Designing a minibinder against an anti-sigma factor antagonist

The surface covered by this binder was a largely helical patch on an anti-sigma factor antagonist from Actinomycetota. It combined small alanine and glycine residues with nonpolar leucines and valines and several positively charged arginines.

The target sequence was: MRTDLRIEVVRRGAEIEVAGRLDGRNAPVARAVLHSTIDEGEGDVLVHLGGLDIWDASGLGVIVGAHRRAQQAGRRLVLTEVPPRQLRLLRATRLHRVLTVEPLAAAS

The starting binder, 73 residues in three helices, was: MTTAEKVQILFIAIYSFLVLQLGEKARKKILKKLKKMLDEMEEAMRKAGKPDYEKEDLYWLLYYLYEIIKKSN

Predicted complex (target, then binder):
Amino acid sequence: MRTDLRIEVVRRGAEIEVAGRLDGRNAPVARAVLHSTIDEGEGDVLVHLGGLDIWDASGLGVIVGAHRRAQQAGRRLVLTEVPPRQLRLLRATRLHRVLTVEPLAAAS
Amino acid sequence: MTTAEKVQILFIAIYSFLVLQLGEKARKKILKKLKKMLDEMEEAMRKAGKPDYEKEDLYWLLYYLYEIIKKSN
């Protein structure tokens, strides 16, 4: 059983990295960090998803819940570096129309 | 929530996109079922004595799926 979710606060209140497997067992930890970052800052909240595996509905729910909370705080949750598999999930559910996903990481 | 329930929710989410291509009658049926699920979840959360953040997250997931399907023409 792997519970190796990793979260790094890059800039407090503005920028975090989330990697590893996001599922129902570790969703509370991810939710708490996302909500704290959203509550503590201004402007866009950048969430780097490179290396993230959204494994179940609880994991997807954390992302959608964070979007909702950012919206209520007058902020925008911006998902960056979304892996191809997770991007396909977002497109299959049409959540890419609700969530803000940066389409391509700049090579520069 | 059980693994089966989480898989069922994800399956519904994916299949909702496909249902949009089947026509107005099929679309209305899935919207009715989604609305019932949302209402039941709201009632369950209202009756609970403590916040249930996982259920709240899943509620918003279903809510956005419901709205996306409702707006599709």

Its third helix lay against the patch. All structures and binding effects here, however believable, were predicted and not measured. Each round changed the baseline, the best design up to that point, and was compared with it. Residues belong to the binder unless marked as the target's.

Round 1 changed isoleucine 68 to valine in the third helix, where Ile68 touched the target's Arg94, Leu95 and Val98. The change was predicted to be harmless but was not kept. The shorter valine reached only the target's Arg94, suggesting that the other contacts added little.

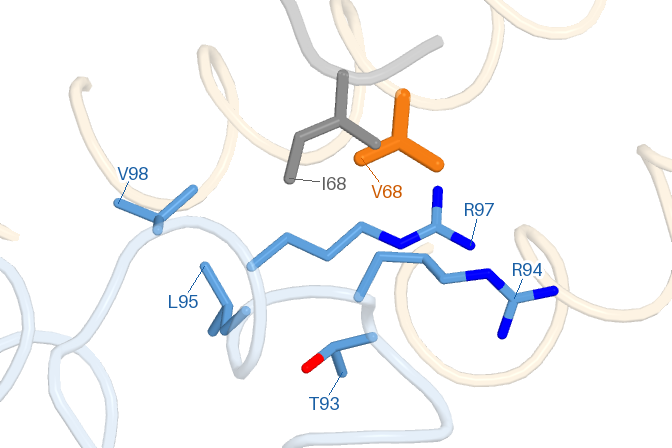
Isoleucine 68 to valine is shown with the old side chain gray, the new one orange, and target residues, including Arg94, Leu95 and Val98, blue. Dashes in these pictures mark polar contacts in a single prediction; the discussion ignores those that don't recur across predictions.

Round 2 changed aspartate 57 to methionine and serine 72 to glutamate, both in the third helix. Asp57 formed a salt bridge with the target's Arg31 and lay against its Gly61, while Ser72 had no lasting contact. Predicted affinity decreased sharply. The variant could not be placed reliably, plausibly because neutral methionine cannot pair with arginine's charge, though Glu72 may have contributed.

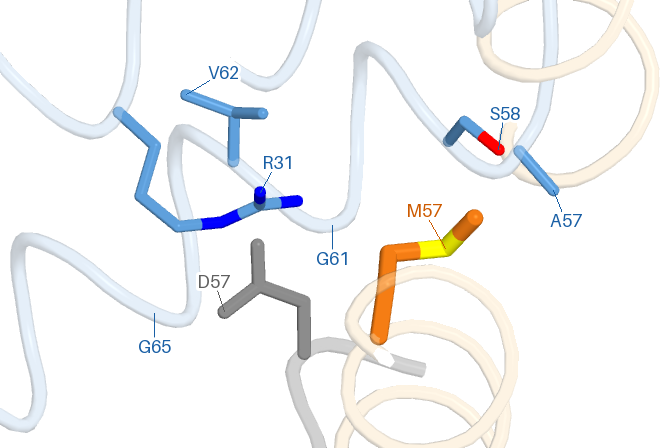
Aspartate 57 to methionine is overlaid on the earlier pose, near target Arg31 and Gly61.

Round 3 changed lysine 6 to histidine, off the interface in the first helix, and aspartate 57 to proline, at the salt bridge. This was a far poorer predicted binder, with no dependable placement. Proline both removes the charge and disrupts helices, making it the likelier cause.

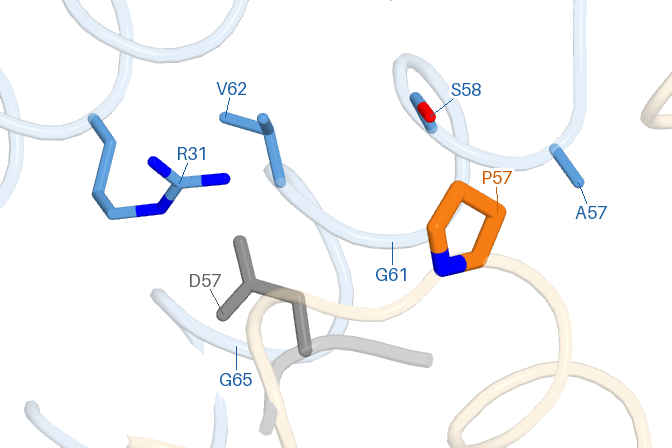
Aspartate 57 to proline is overlaid on the earlier pose, beside target Arg31 and Gly61.

Round 4 changed glutamate 24 to serine, leucine 65 to phenylalanine and asparagine 73 to arginine. Only Leu65, in the third helix, touched the target, at Thr93. Computed binding held level, and the baseline stayed. Phe65 reached the target's Leu95 as well, so a larger nonpolar group apparently fitted without clear benefit.

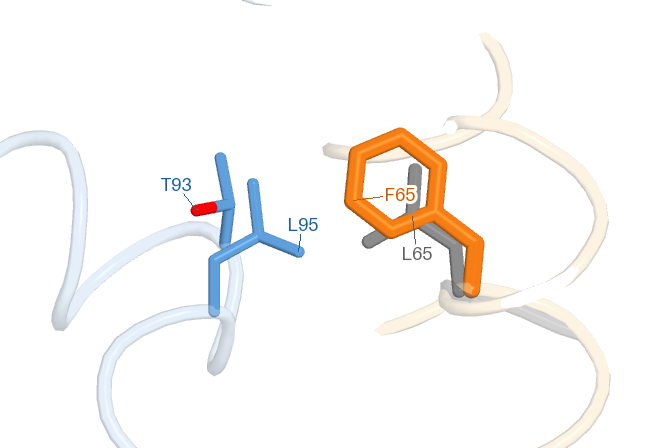
Leucine 65 to phenylalanine appears with target Thr93 and Leu95.

Round 5 changed isoleucine 9 to tryptophan and tryptophan 60 to glutamine. Ile9 had no regular partner, whereas Trp60 rested on the target's Arg68. The variant came out behind in the prediction, and its position was uncertain. Aromatic rings sit favorably against arginine, so losing this one may have hurt, as might the new bulk at position 9.

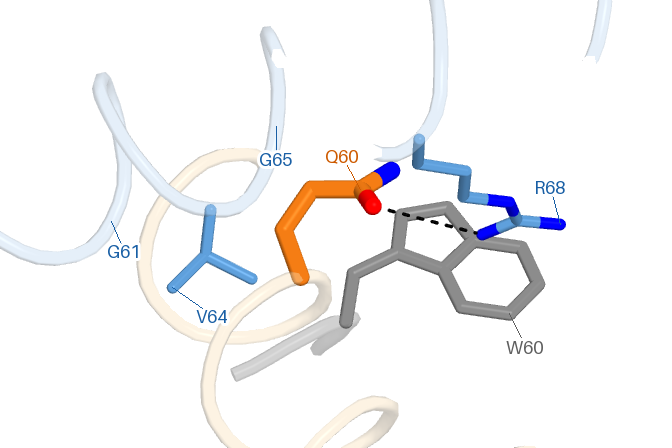
Tryptophan 60 to glutamine appears with target Val64 and Arg68.

Round 6 changed valine 7 to leucine and tyrosine 15 to phenylalanine in the first helix, and methionine 37 to glutamine in the second. None consistently touched the target. Predicted affinity increased, and this became the baseline. The new residues made no lasting contacts either, leaving the gain unexplained.

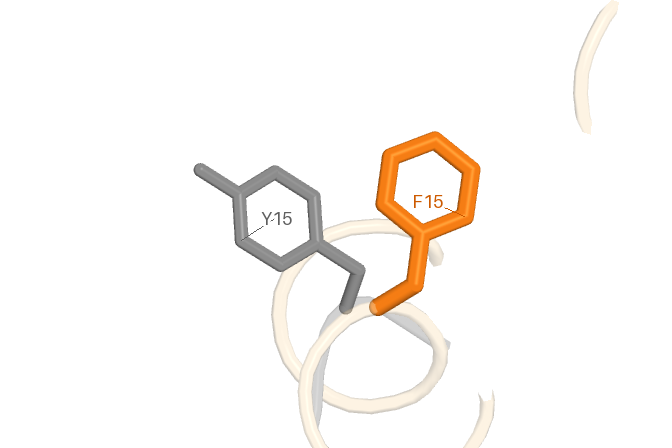
Tyrosine 15 to phenylalanine is shown with no target residue near enough to draw.

Round 7 changed alanine 4 to arginine, phenylalanine 15 to tyrosine and serine 72 to methionine, all then outside the interface. Computed binding went down. The new residues stayed out of contact, while Leu65 traded the target's Leu95 for its Thr93, which did not identify a cause.

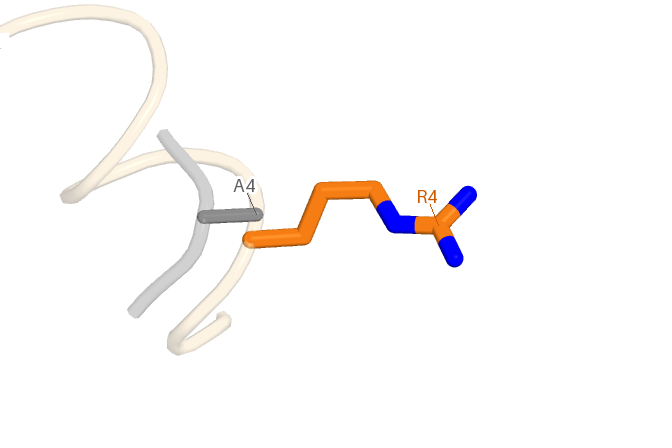
Alanine 4 to arginine is shown with no target residue in drawing range.

Round 8 changed phenylalanine 17 to methionine and aspartate 57 to leucine. Phe17 grazed the target's Ala92, and Asp57 still met its Arg31 and Gly61. The variant came out far behind in the prediction and had no reliable placement. Leucine resembles aspartate in size and suits helices, so lost charge seemed the common thread at position 57, although it was never changed alone.

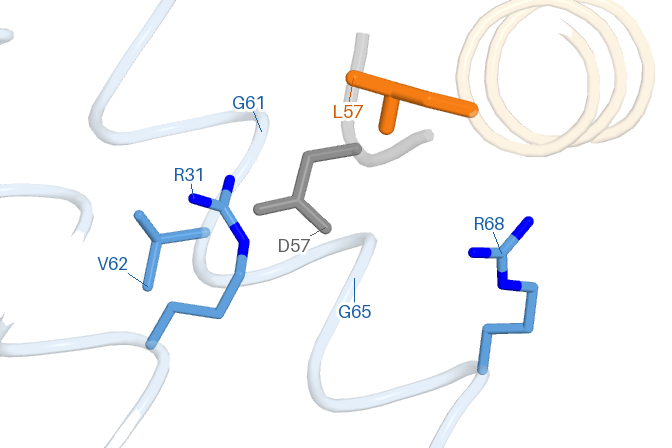
Aspartate 57 to leucine appears with target Arg31, Gly61 and Val62.

Round 9 changed tyrosine 53 to tryptophan and leucine 58 to tryptophan in the third helix. Tyr53 lay against the target's Arg31 and His35, and Leu58 against its Ala57. The pair was predicted to be harmful. No trustworthy arrangement emerged, perhaps because the large rings crowded the area around the salt bridge.

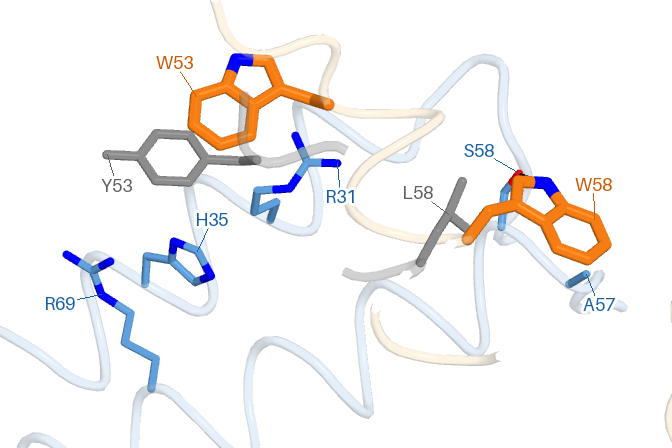
Tyrosine 53 to tryptophan and leucine 58 to tryptophan appear with target Arg31, His35 and Ala57.

Round 10 changed only serine 72 to methionine, at a position with no stable target contact. Predicted affinity decreased, so the round 6 design remained the baseline. Met72 found no partner either, and the contacts offered no explanation.

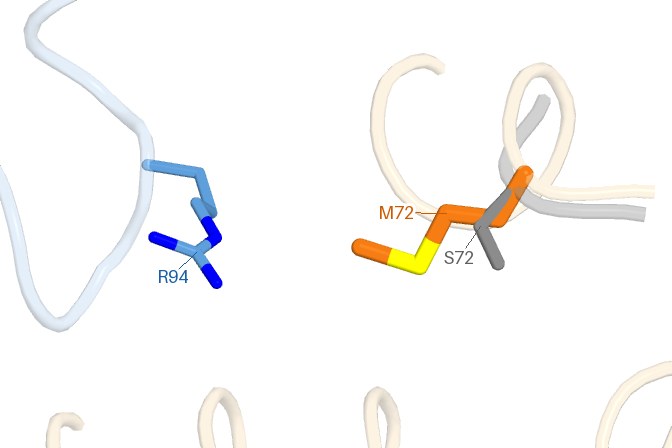
Serine 72 to methionine appears with target Arg94.

Round 11 changed lysine 6 to asparagine, where Lys6 had no persistent contact. This was a better predicted binder and became the baseline. Asn6 settled against the target's Trp55, and Gln8 gained a hydrogen bond to the backbone of the target's Ala57. A shorter, uncharged side chain may have let the first helix approach more closely.

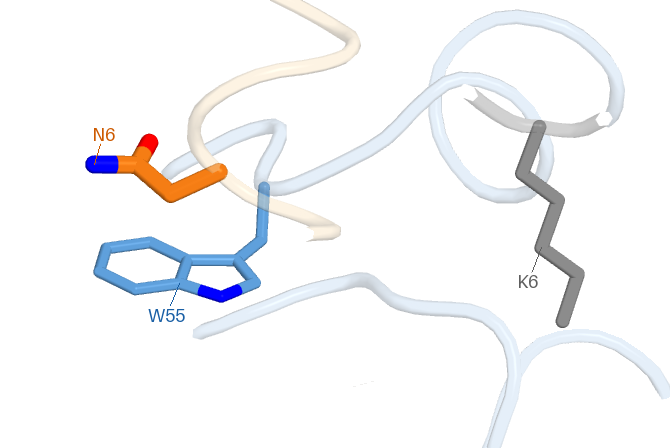
Lysine 6 to asparagine appears beside target Trp55, with the old binder overlaid on the new pose.

Round 12 changed alanine 4 to arginine, serine 16 to threonine and lysine 55 to isoleucine. Only Ser16 touched the target, at Thr93. Predicted affinity was essentially unchanged, and nothing was kept. Thr16 preserved that contact and Arg4 merely brushed the target's Trp55 and Arg85, apparently adding little.

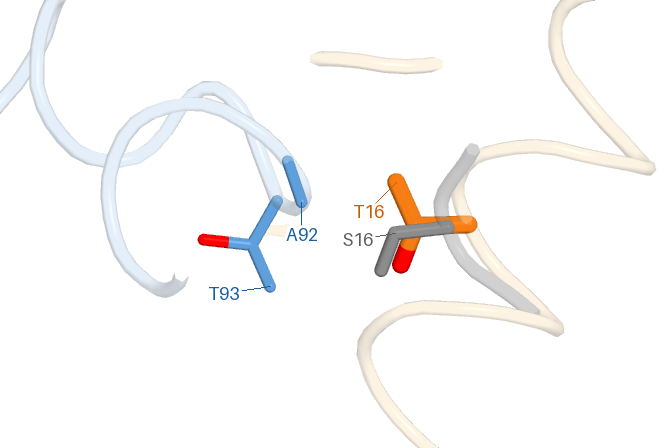
Serine 16 to threonine appears with target Ala92 and Thr93.

Round 13 changed alanine 4 to arginine and isoleucine 12 to glutamate. Ala4 had no partner, while Ile12 rested on the target's Ala57. Computed binding went up, and both changes were kept. The binder shifted, leaving Glu12 out of contact and Arg4 grazing the target's Gly24 and Ser58. Phe11 now lay on the target's Ala57, Leu60 and Thr93, while Asn6 left the target's Trp55 and Ile9 left its Asp56 and Leu89. Seating an aromatic ring on this mostly nonpolar surface probably outweighed those losses.

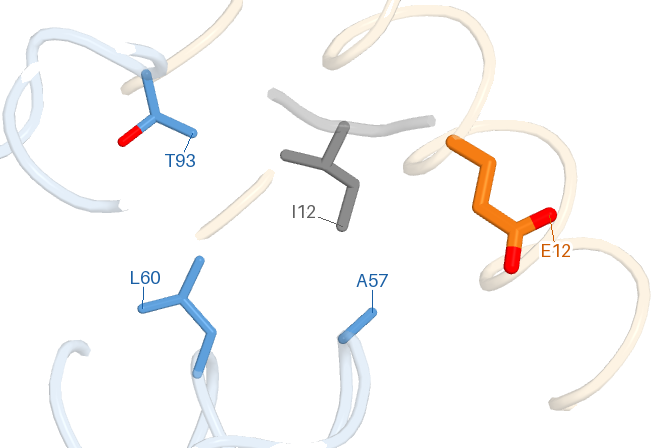
Isoleucine 12 to glutamate appears with target Ala57, Leu60 and Thr93.

Round 14 changed leucine 18 to aspartate, glutamate 54 to glutamine and leucine 65 to phenylalanine. Leu18 covered the target's Ala92 and Thr93, Glu54 skimmed its Arg31 and Ser58, and Leu65 met its Leu95. Computed binding went down steeply, with no reliable placement. Since Phe65 had been tolerated earlier, the likeliest problem was burying aspartate's charge where a leucine had been.

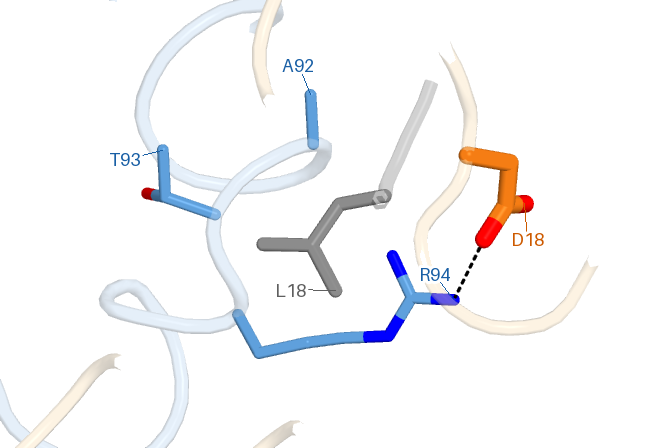
Leucine 18 to aspartate appears with target Ala92, Thr93 and Arg94.

Round 15 changed tyrosine 53 to lysine, leucine 58 to alanine and leucine 61 to valine. Tyr53 touched the target's Arg31, Leu58 its Ala57, and Leu61 its Ala57, Leu60 and Gly61. The set was predicted to be very harmful, and the binder's position became uncertain. Shorter side chains probably left gaps over the small target residues, and lysine may have repelled the arginine.

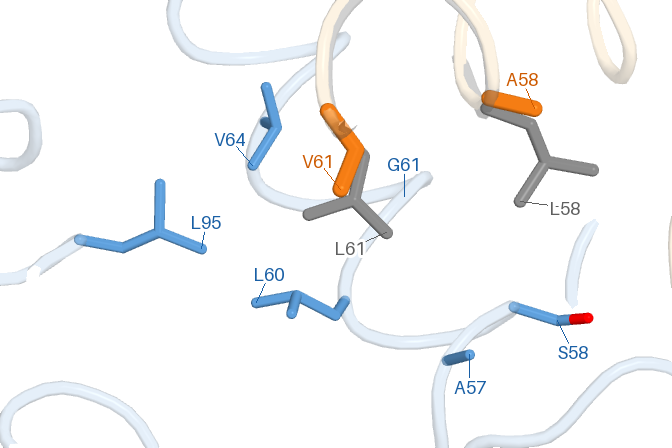
Leucine 61 to valine and leucine 58 to alanine appear with target Ala57, Leu60 and Gly61.

Round 16 changed isoleucine 14 to valine and phenylalanine 15 to tyrosine. Ile14 was off the interface, but Phe15 by now lay on the target's Leu89, Ala92 and Thr93. The variant came out ahead in the prediction and became the baseline. Tyr15 kept the same partners, Val14 had none, and Asp57 lost its packing against the target's Arg31, so the contacts did not explain the gain. Unlike in round 7, this tyrosine sat in the interface, which may have mattered.

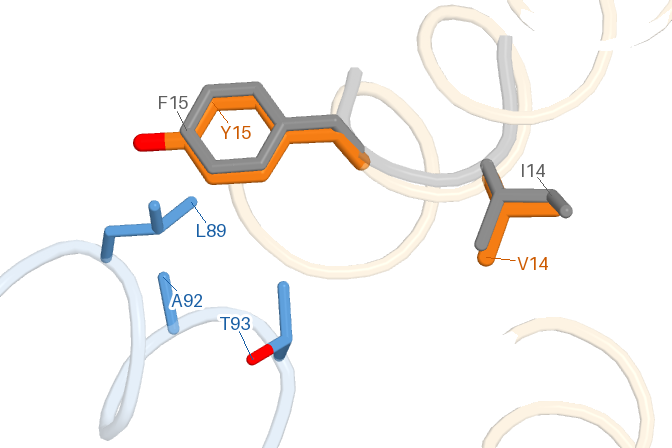
Phenylalanine 15 to tyrosine and isoleucine 14 to valine appear with target Leu89, Ala92 and Thr93.

Round 17 changed serine 16 to threonine, lysine 55 to isoleucine and leucine 58 to phenylalanine. Of these, only Leu58 then touched the target, at Ala57. The variant came out about even in the prediction and was not kept. Phe58 reached the target's Ala57 and Ser58, and Tyr64 gained a hydrogen bond to its Gln71, but Gln8 slipped off its Asp56. These effects may have cancelled.

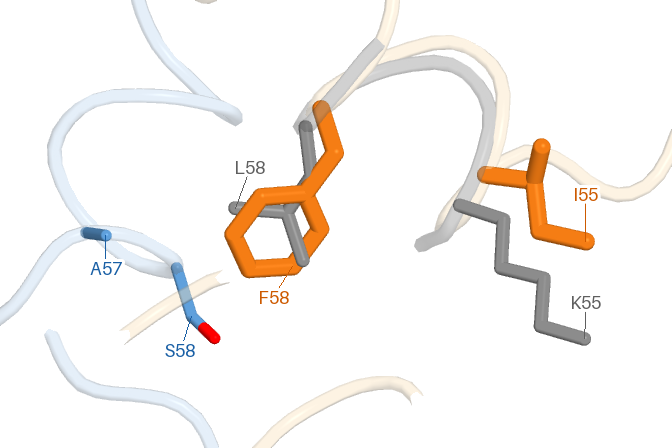
Leucine 58 to phenylalanine and lysine 55 to isoleucine appear with target Ala57 and Ser58.

Round 18 changed asparagine 6 to lysine, alanine 13 to glutamate and serine 72 to methionine. None of the old residues had a lasting contact. Predicted affinity increased, and all three changes were kept. Only Met72 reached the target, brushing Arg94 too lightly to explain the gain. Lys6 and Met72 had each been the poorer choice before, so the shifted pose or the accompanying Glu13 may have altered their effect.

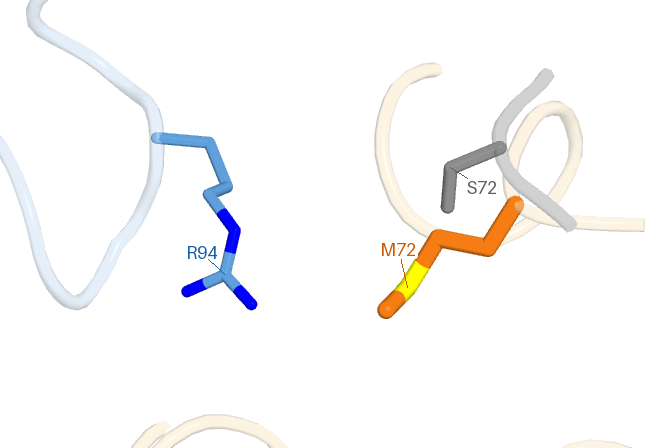
Serine 72 to methionine is shown beside target Arg94.

The round 18 design was the best overall, and a far better predicted binder than the start. It differed by Arg4, Leu7, Glu12, Glu13, Val14, Gln37 and Met72, with positions 6 and 15 back at their original residues.

Its sequence was: MTTREKLQILFEEVYSFLVLQLGEKARKKILKKLKKQLDEMEEAMRKAGKPDYEKEDLYWLLYYLYEIIKKMN

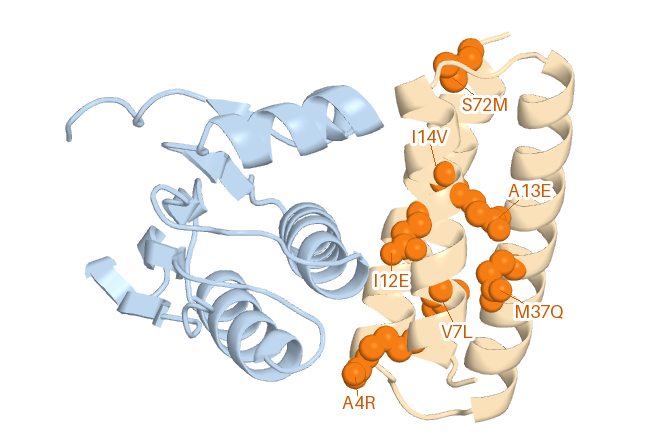
The whole final complex is shown with the target pale blue, the binder pale orange, and side chains that differ from the start as orange spheres.

The predictions favored a binder that brought two helices onto this target, an interface modelled with confidence. On the third helix, they favored acidic Asp57 paired with the target's Arg31, and aromatic Tyr53 and Trp60 against its Arg31 and Arg68. Leucine-sized groups at 58 and 61 covered the area around the target's Ala57, while Tyr64 met its Val64, His67 and Val98. Nonpolar residues at 65 and 68 reached the target's Leu95 and Arg94. Phenylalanine appeared tolerable at 58 and 65, as did valine at 68.

On the first helix, the predictions favored rings at 11 and 15 and a leucine at 18 around the target's Thr93, with Gln8 hydrogen bonding to the backbone of its Ala57. All four were present from the start and came into contact as other positions changed. Although these substitutions were only tested alongside others, the predictions argued against removing the charge at 57, placing one at 18, losing the ring at 60, putting lysine or tryptophan at 53, enlarging 58 to tryptophan, or shrinking 58 and 61.